Substitutions in a minibinder against a Panagrolaimidae NGF domain-containing protein

The starting design was a 66-residue minibinder with three helices, modelled against an NGF domain-containing protein from Panagrolaimidae. All structures and binding outcomes here were computed, not measured.

Target: MTSTQCAIVVLSFALAGFGFPSADYRSFGQQSKEKVDACDQVAAWEEVTEARNVNGDIVRVAQNQESGPQIFYTVRCNSVGEMPCRGIQASISSRCETRLNAMAAIVEDETRSNGLRWDMIMVPGQCVCAEFLNNTLSIS

Starting design: MTKFEKQLKRMREKYPKYAKPPYINFMWLLALYLAENFPDKSEEEKDKIVKKAIKIAEKEVKRRQQ

Predicted starting complex, target first:
């Protein structure tokens, strides 16, 4: 395998591992006189030290003081608790929910020669409005 | 110091512009890949790979930010 072919393989993995949402989902909720977002969100670059991976396991995200931390672009709902969505009829229950996205990370793995492996971890990636269906379910 | 740590440190020192968001995880992944799969390549050969990888990563980051 040539060095150029190796670079292409590495880039396929690395490009999956940028750890930020799509370009079309990028900012705080915005308000104007005519429009408001249903949910307010906050985006930040933050360190992650522990996370659940896509298989449900808790993993330790590798950190190295000399090499610097791993940092991920996160998006969460801008509230301490669950807030109802704006613009939903008052008789309908709703809430703004932070949803997790899978992002590539290097995690600790004592079974590997470098003590590390890559993984896909779940990190806050968007804030969405969830509308609750009827609180009472009809079971047929 | 592990081969990964040496590789990542060298890359961060040589390419400090990419040792910060949004490139941090990319640099970690690339350093681990090189340390695991090409430990015997010269530093010059590995640096050629890193340069190419950075150029592609920069293009992709700009695409995602638009």
């Amino acid at each position: 395998m040539t060095s150029t072919q190796c670079a292409i393989v590495v880039l396929s993995f690395a490009l999956a591992g940028f750890g930020f949402p799509s370009a079309d989902y990028r900012s705080f909720g915005q308000q104007s006189k005519e429009k408001v977002d249903a949910c307010d969100q906050v985006a930040a670059w933050e360190e992650v030290t522990e996370a659940r991976n896509v298989n449900g396991d808790i993993v330790r995200v590798a950190q190295n003081q000399e090499s610097g931390p791993q940092i991920f672009y996160t998006v969460r709902c801008n509230s301490v608790g669950e807030m109802p969505c704006r613009g939903i009829q008052a008789s309908i229950s709703s809430r703004c929910e932070t949803r997790l996205n899978a992002m590539a990370a290097i995690v600790e793995d004592e079974t590997r020669s470098n003590g590390l492996r890559w993984d896909m971890i779940m990190v806050p990636g968007q804030c969405v409005c969830a509308e609750f269906l009827n609180n009472t379910l009809s079971i047929s | 110091m592990t081969k990964f740590e040496k590789q990542l440190k060298r890359m961060r020192e040589k390419y400090p512009k990419y040792a910060k968001p949004p490139y941090i995880n990319f640099m970690w992944l690339l350093a681990l890949y090189l340390a695991e799969n090409f430990p015997d390549k010269s530093e010059e050969e590995k640096d050629k790979i890193v340069k190419k990888a950075i150029k592609i990563a920069e293009k992709e980051v700009k695409r995602r930010q638009q």

The binder's first helix lay against the target's N64, E66, S67, N114 and L116. The following loop met target W45, I71 and F72. The second helix ran between the strands carrying target I106 and L116 and the target's hydrophobic N-terminal helix, while the third followed that helix to target F18 and F20. All substitutions are in the binder, and each trial was built on and compared with the best design so far.

Trial 1. F4->I/W28->Y was predicted to bind more weakly. In the first helix, F4 had touched target N114 and L116, and in the second, W28 had rested against target A62, Q63, N64, Q70 and I106. The variant could not be placed confidently. Smaller side chains may have left these surfaces poorly covered, but the two effects could not be separated.

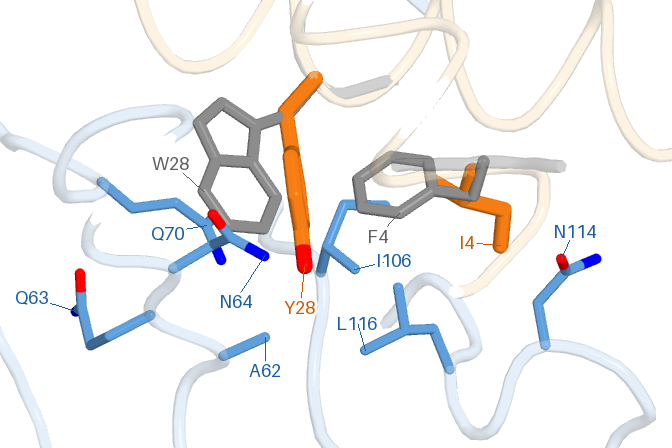
F4->I/W28->Y laid onto the earlier pose near target Q63, Q70, I106 and L116, with old side chains gray, new ones orange and target residues blue. These views use one predicted model apiece and draw its polar contacts as dashes; some don't hold up in repeat predictions, and the text doesn't count them.

Trial 2. With T2->S/N25->H, predicted affinity decreased, and no reliable pose emerged. T2 had only grazed target N114, whereas the loop residue N25 had lain against target F72 and hydrogen-bonded to the backbone of target A104. A histidine ring may not reproduce that bond in the same space.

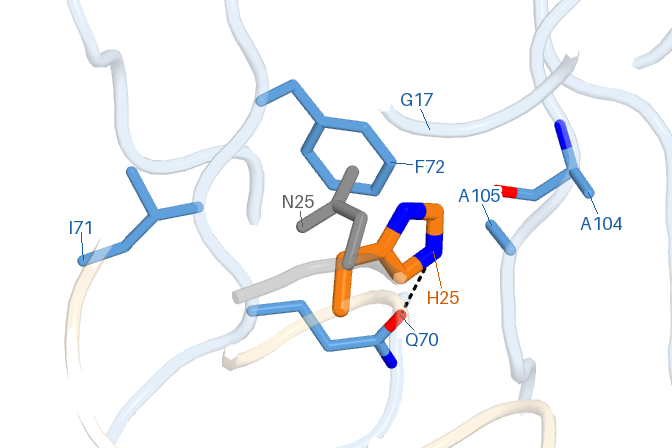
N25->H with target Q70, F72 and A104.

Trial 3. V61->M/Q66->L left predicted affinity about the same and was not kept. In the third helix, M61 reached target F20 where valine had met F18, and the terminal L66 lost a faint contact with target A23. Binder N25 gained target Q70, while binder F26 and E60 lost F18, suggesting an even trade.

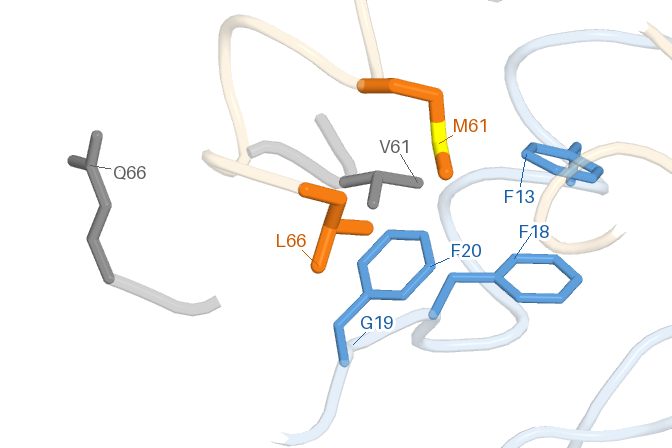
V61->M/Q66->L with target F18 and F20.

Trial 4. T2->D/Y33->F made little difference to predicted binding and was set aside. Position 2 still brushed target N114, though binder F4 lost its contacts there. In the second helix, F33 touched target C6 and V10 instead of V9 and V10. This nonpolar patch apparently had no need for the tyrosine hydroxyl.

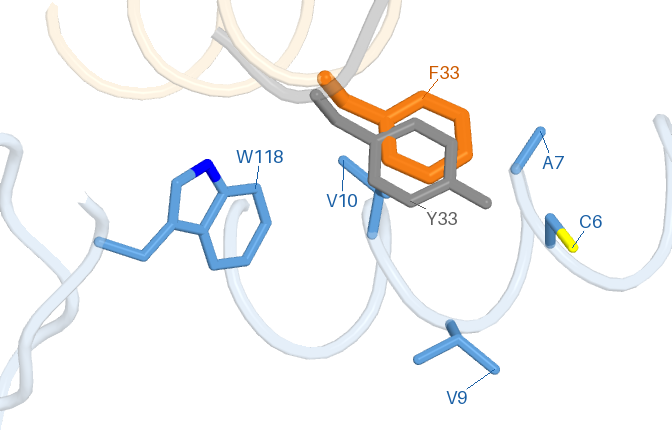
Y33->F with target C6, V9 and V10.

Trial 5. M1->Y/N25->M was predicted to bind more weakly, without a dependable pose. M1 had made no stable target contact, which made position 25 the likelier cause. A methionine side chain cannot replace asparagine's hydrogen bond to the backbone of target A104.

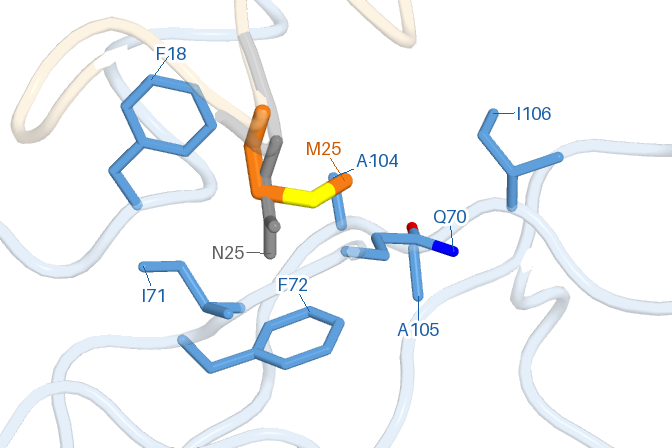
N25->M with target Q70, F72 and A104.

Trial 6. Predicted affinity decreased for N25->M/Q65->V, and its placement was uncertain. Q65, at the end of the third helix, had hardly reached target A23. The same result with a different peripheral partner strengthened the inference that N25's small amide mattered.

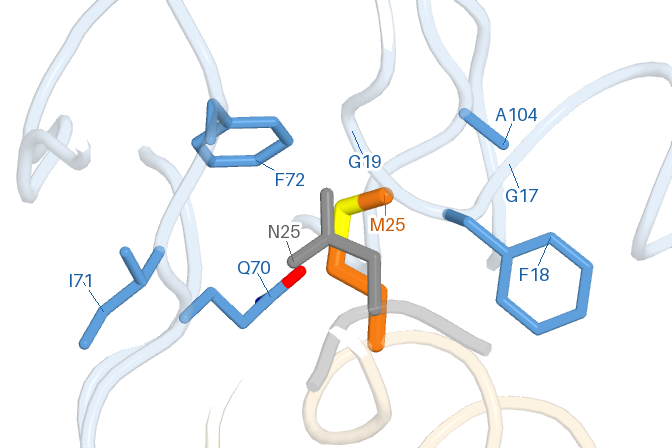
N25->M with target I71, F72 and A104.

Trial 7. T2->S/E58->K was predicted to bind about as tightly as the starting design, which stayed in place. S2 still skimmed target N114, and position 58 in the third helix had no lasting contact with either charge. Binder F4 lost target N114 and binder P21 lost target I71, at no evident cost. The tolerance of S2 pointed to H25 as the problem in trial 2.

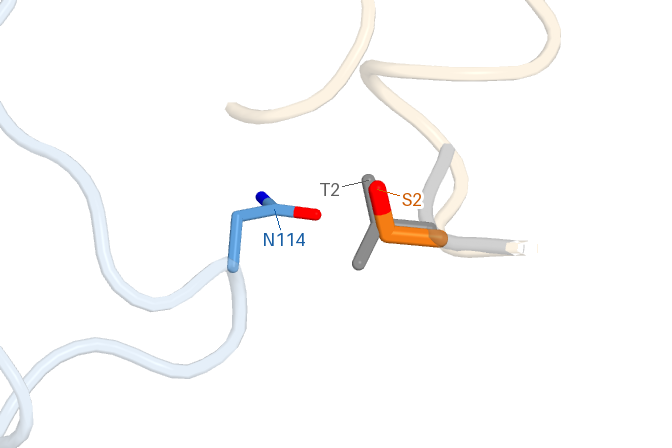
T2->S with target N114.

Trial 8. L32->F/Y33->F was predicted to bind much more tightly and became the best design so far. In the second helix, F32 kept leucine's contacts with target I106, L116 and R117 and added W118, while F33 added target C6 to V9 and V10. Binder L29 gained target A105 and binder E36 hydrogen-bonded to target N114, although binder F4 lost N114 and binder P21 lost I71. Since Y33->F had changed little in trial 4, fuller packing by the ring at 32 was the likelier source of the gain, but it was not tested alone.

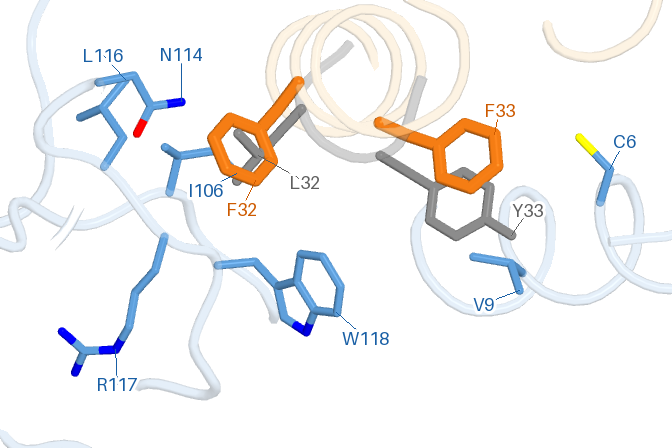
L32->F/Y33->F with target C6, V9, I106, L116 and W118.

Trial 9. E36->Q/E60->D decreased predicted affinity. In the second helix, Q36 lost the glutamate's hydrogen bond to target N114, while the shorter D60 in the third still touched target L15. The charged carboxylate may have been a better acceptor than the amide, though shortening residue 60 could also have contributed.

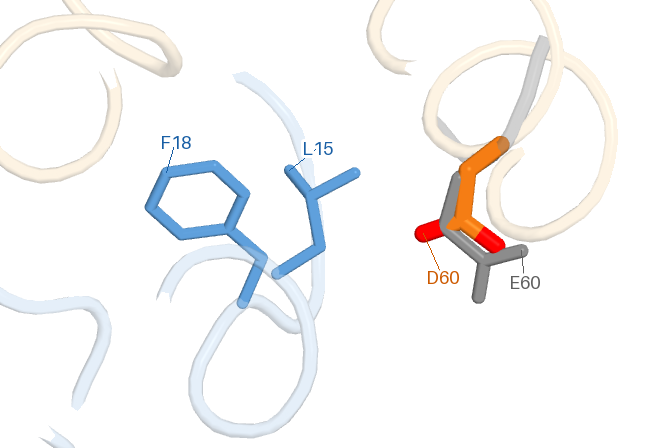
E60->D with target L15 and F18.

Trial 10. For I24->E/A57->F, predicted affinity decreased sharply. I24 had rested on target I71, whereas E24 only grazed it and S67. In the third helix, F57 added target L11 and L15 to alanine's contact with F18. Binder E36 gained a salt bridge to target R112, but binder R12 lost its bond to the S67 backbone and binder F26 lost F18. A charge beside nonpolar I71, or crowding by the new ring, may have outweighed the gains.

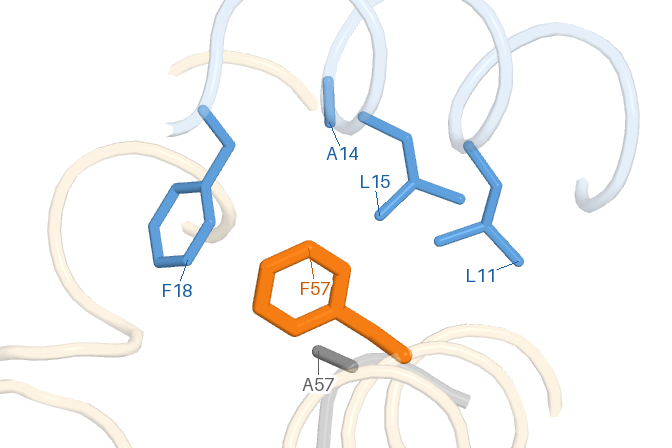
A57->F with target L11, L15 and F18.

Trial 11. E60->A/Q65->N was predicted to bind more weakly. A60 touched target F18 in place of L15, and position 65 had no consistent contact before or after. Binder R64 lost its hydrogen bond to the L15 backbone, and binder P22 lost target F20. The longer glutamate may have helped seat the third helix, which would also fit trial 9.

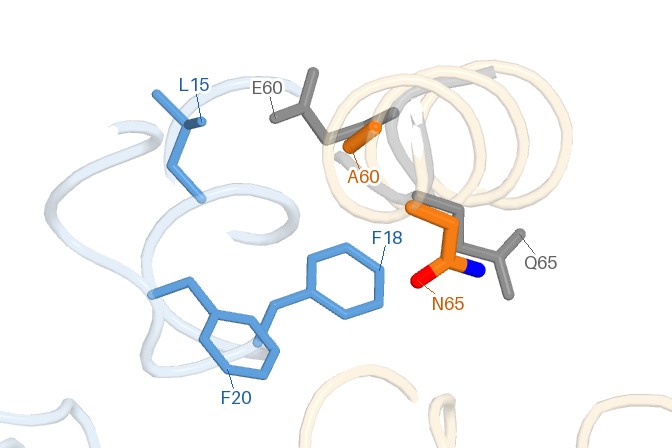
E60->A/Q65->N with target L15, F18 and F20.

Trial 12. A large decrease in predicted affinity followed F32->V/E60->M, and the pose was unresolved. F32 had spanned target I106, L116, R117 and W118, and E60 had touched target L15. Valine was probably too short to fill the ring's site, although M60 may have shared the cost.

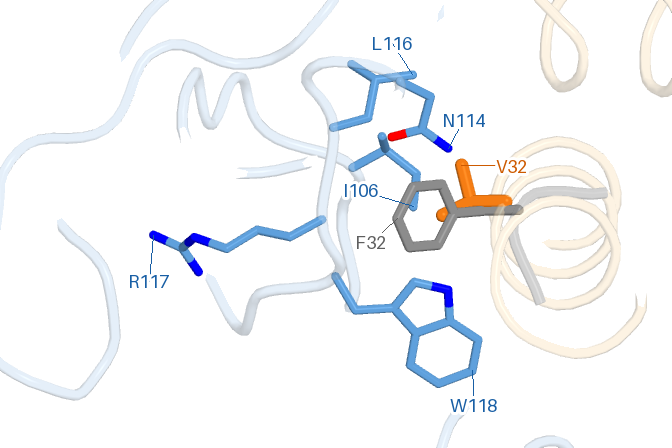
F32->V with target I106, L116, R117 and W118.

Trial 13. L29->K/L30->M was predicted to bind far more weakly and gave no trustworthy pose. In the second helix, L29 had nestled among target F13, A104, A105 and I106, while L30 had lacked a steady contact. Putting lysine's charge into that hydrophobic site was the more plausible cause.

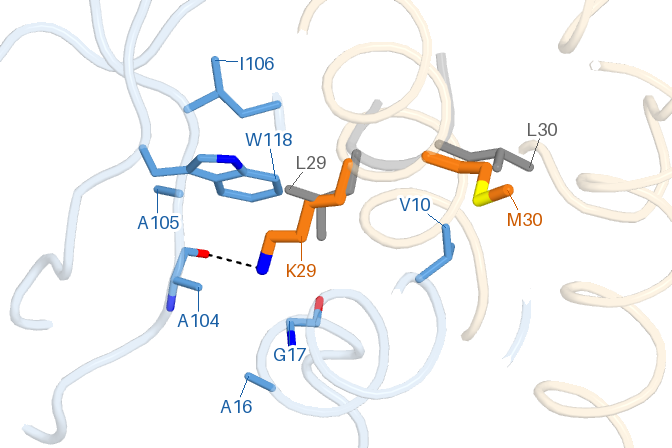
L29->K/L30->M with target V10, A104, A105 and I106.

Trial 14. Predicted affinity decreased greatly with P21->F/Y23->V, and the binder could not be positioned reliably. In the binder's loop, P21 had lain against target W45, and Y23 had just reached target F18. Proline restricts the backbone, so replacing it may have reshaped the loop as well as changing the W45 contact.

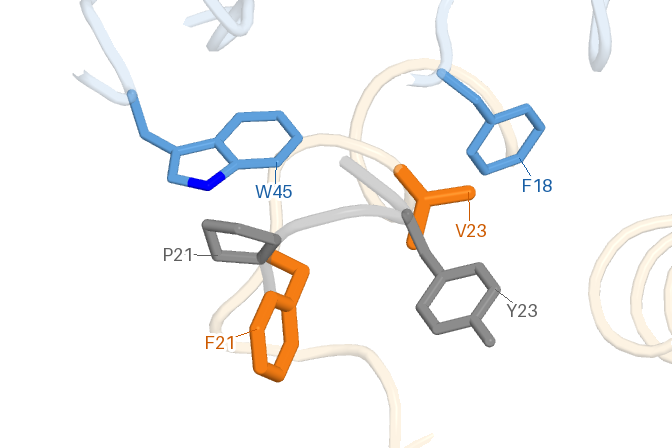
P21->F/Y23->V laid onto the earlier pose near target F18 and W45.

Trial 15. P21->I/Y23->M was predicted to bind much more weakly, again with no clear pose. Aliphatic replacements apparently could not stand in for the proline on target W45 and the tyrosine near target F18. Both loop variants changed both positions, so either residue could have been the important one.

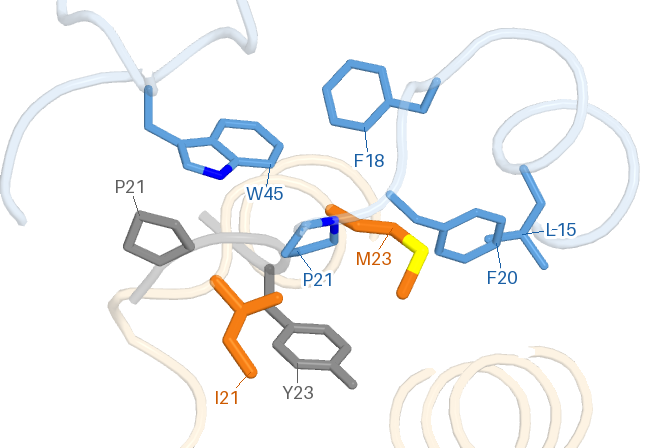
P21->I/Y23->M with target F18, F20 and W45.

Trial 16. L29->V/F32->Y decreased predicted affinity. V29 kept target A104 and I106 but exchanged F13 and A105 for A14 and W118. Y32 retained the phenylalanine's contacts and hydrogen-bonded to target R112, which also formed a salt bridge with binder E36. These additions did not explain the decrease, though the shorter valine may have fitted less snugly.

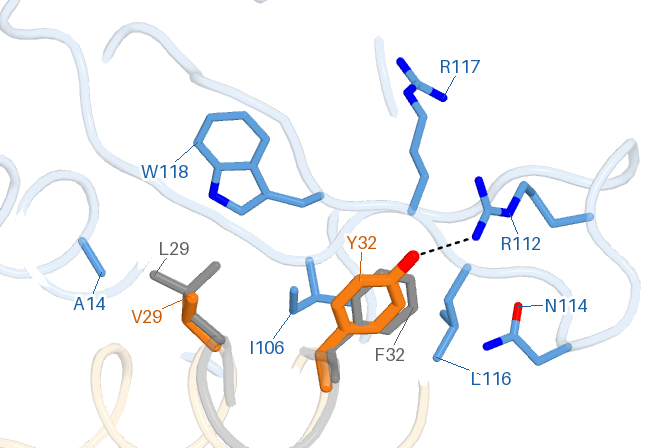
L29->V/F32->Y with target A14, I106, R112 and W118.

Trial 17. The L29->V/F32->W variant was predicted to bind more weakly. V29 gained target A14 and lost A105, and W32 lost target L116. New contacts elsewhere, including binder E36 with target R112 and binder K52 with target T4, did not compensate. Because this trial and the previous one shared V29, neither showed that a larger ring at 32 was itself harmful.

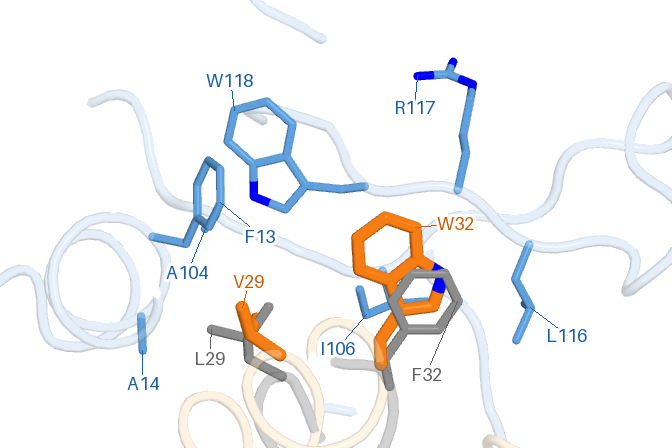
L29->V/F32->W with target F13, A14, I106, L116 and W118.

Trial 18. With F32->N/A53->Y, predicted affinity decreased steeply, leaving no credible pose. A small polar amide replaced the ring against target I106, L116 and W118, probably sacrificing hydrophobic packing. In the third helix, A53 had only brushed target V10, and tyrosine may have been too bulky there.

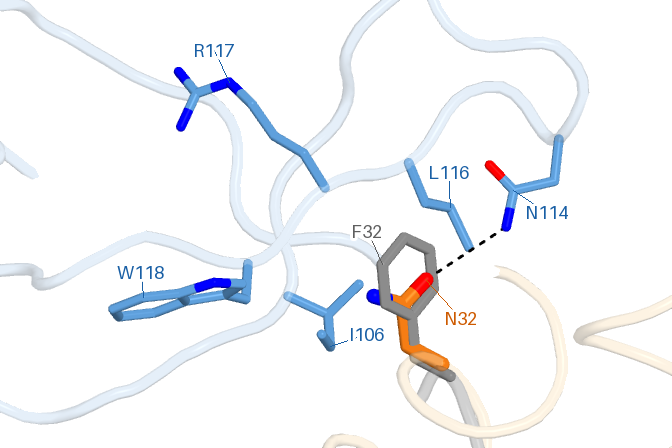
F32->N with target I106, L116 and W118.

Trial 19. A19->S/I24->S was predicted to bind more tightly and became the best design so far. Loop position 19 stayed without a stable contact. S24 traded isoleucine's packing on target I71 for a hydrogen bond to its backbone and contact with target W45. Binder N25 gained target Q70 and a backbone-to-backbone bond with I71, while binder W28 lost target P69 and binder V61 lost target F20. A small, neutral side chain may have let the loop settle against the strand as the glutamate of trial 10 had not, though an effect of S19 could not be excluded.

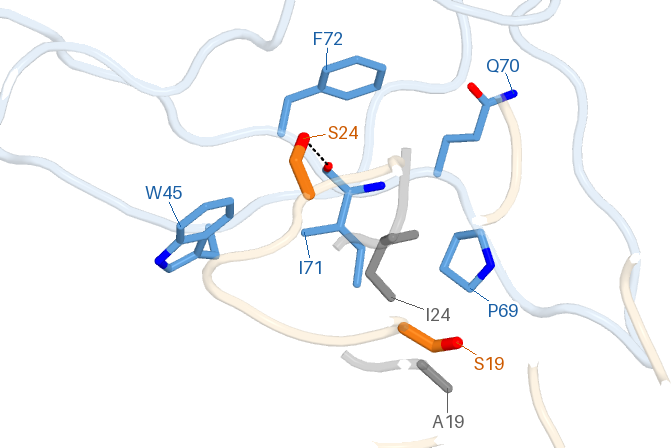
A19->S/I24->S with target W45, Q70, I71 and F72.

The best design overall carried A19->S/I24->S/L32->F/Y33->F. It had a confidently modelled interface and was predicted to bind much more tightly than the start.

Final design: MTKFEKQLKRMREKYPKYSKPPYSNFMWLLAFFLAENFPDKSEEEKDKIVKKAIKIAEKEVKRRQQ

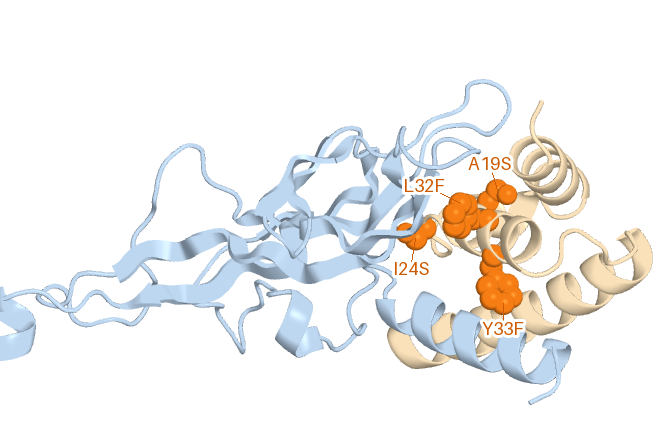
The final complex, with the target pale blue, the binder pale orange and side chains that differ from the start shown as orange spheres.

For this target, the predictions favor a hydrophobic second helix, with phenylalanine at 32 against target I106, L116 and R117, leucine at 29 against target A104 to I106, and an aromatic ring at 33 by target V10. They also favor small, neutral hydrogen-bonding residues in the preceding loop, with S24 and N25 meeting the backbone of target I71 and A104. Binder F4 with W28, P21 with Y23, and the glutamates at 36 and 60 appear worth keeping. The predictions argue against small side chains at 32, lysine or valine at 29, histidine or methionine at 25, and glutamate at 24 combined with bulk at 57. Since every trial changed a pair of residues, these single-position preferences remain inferences.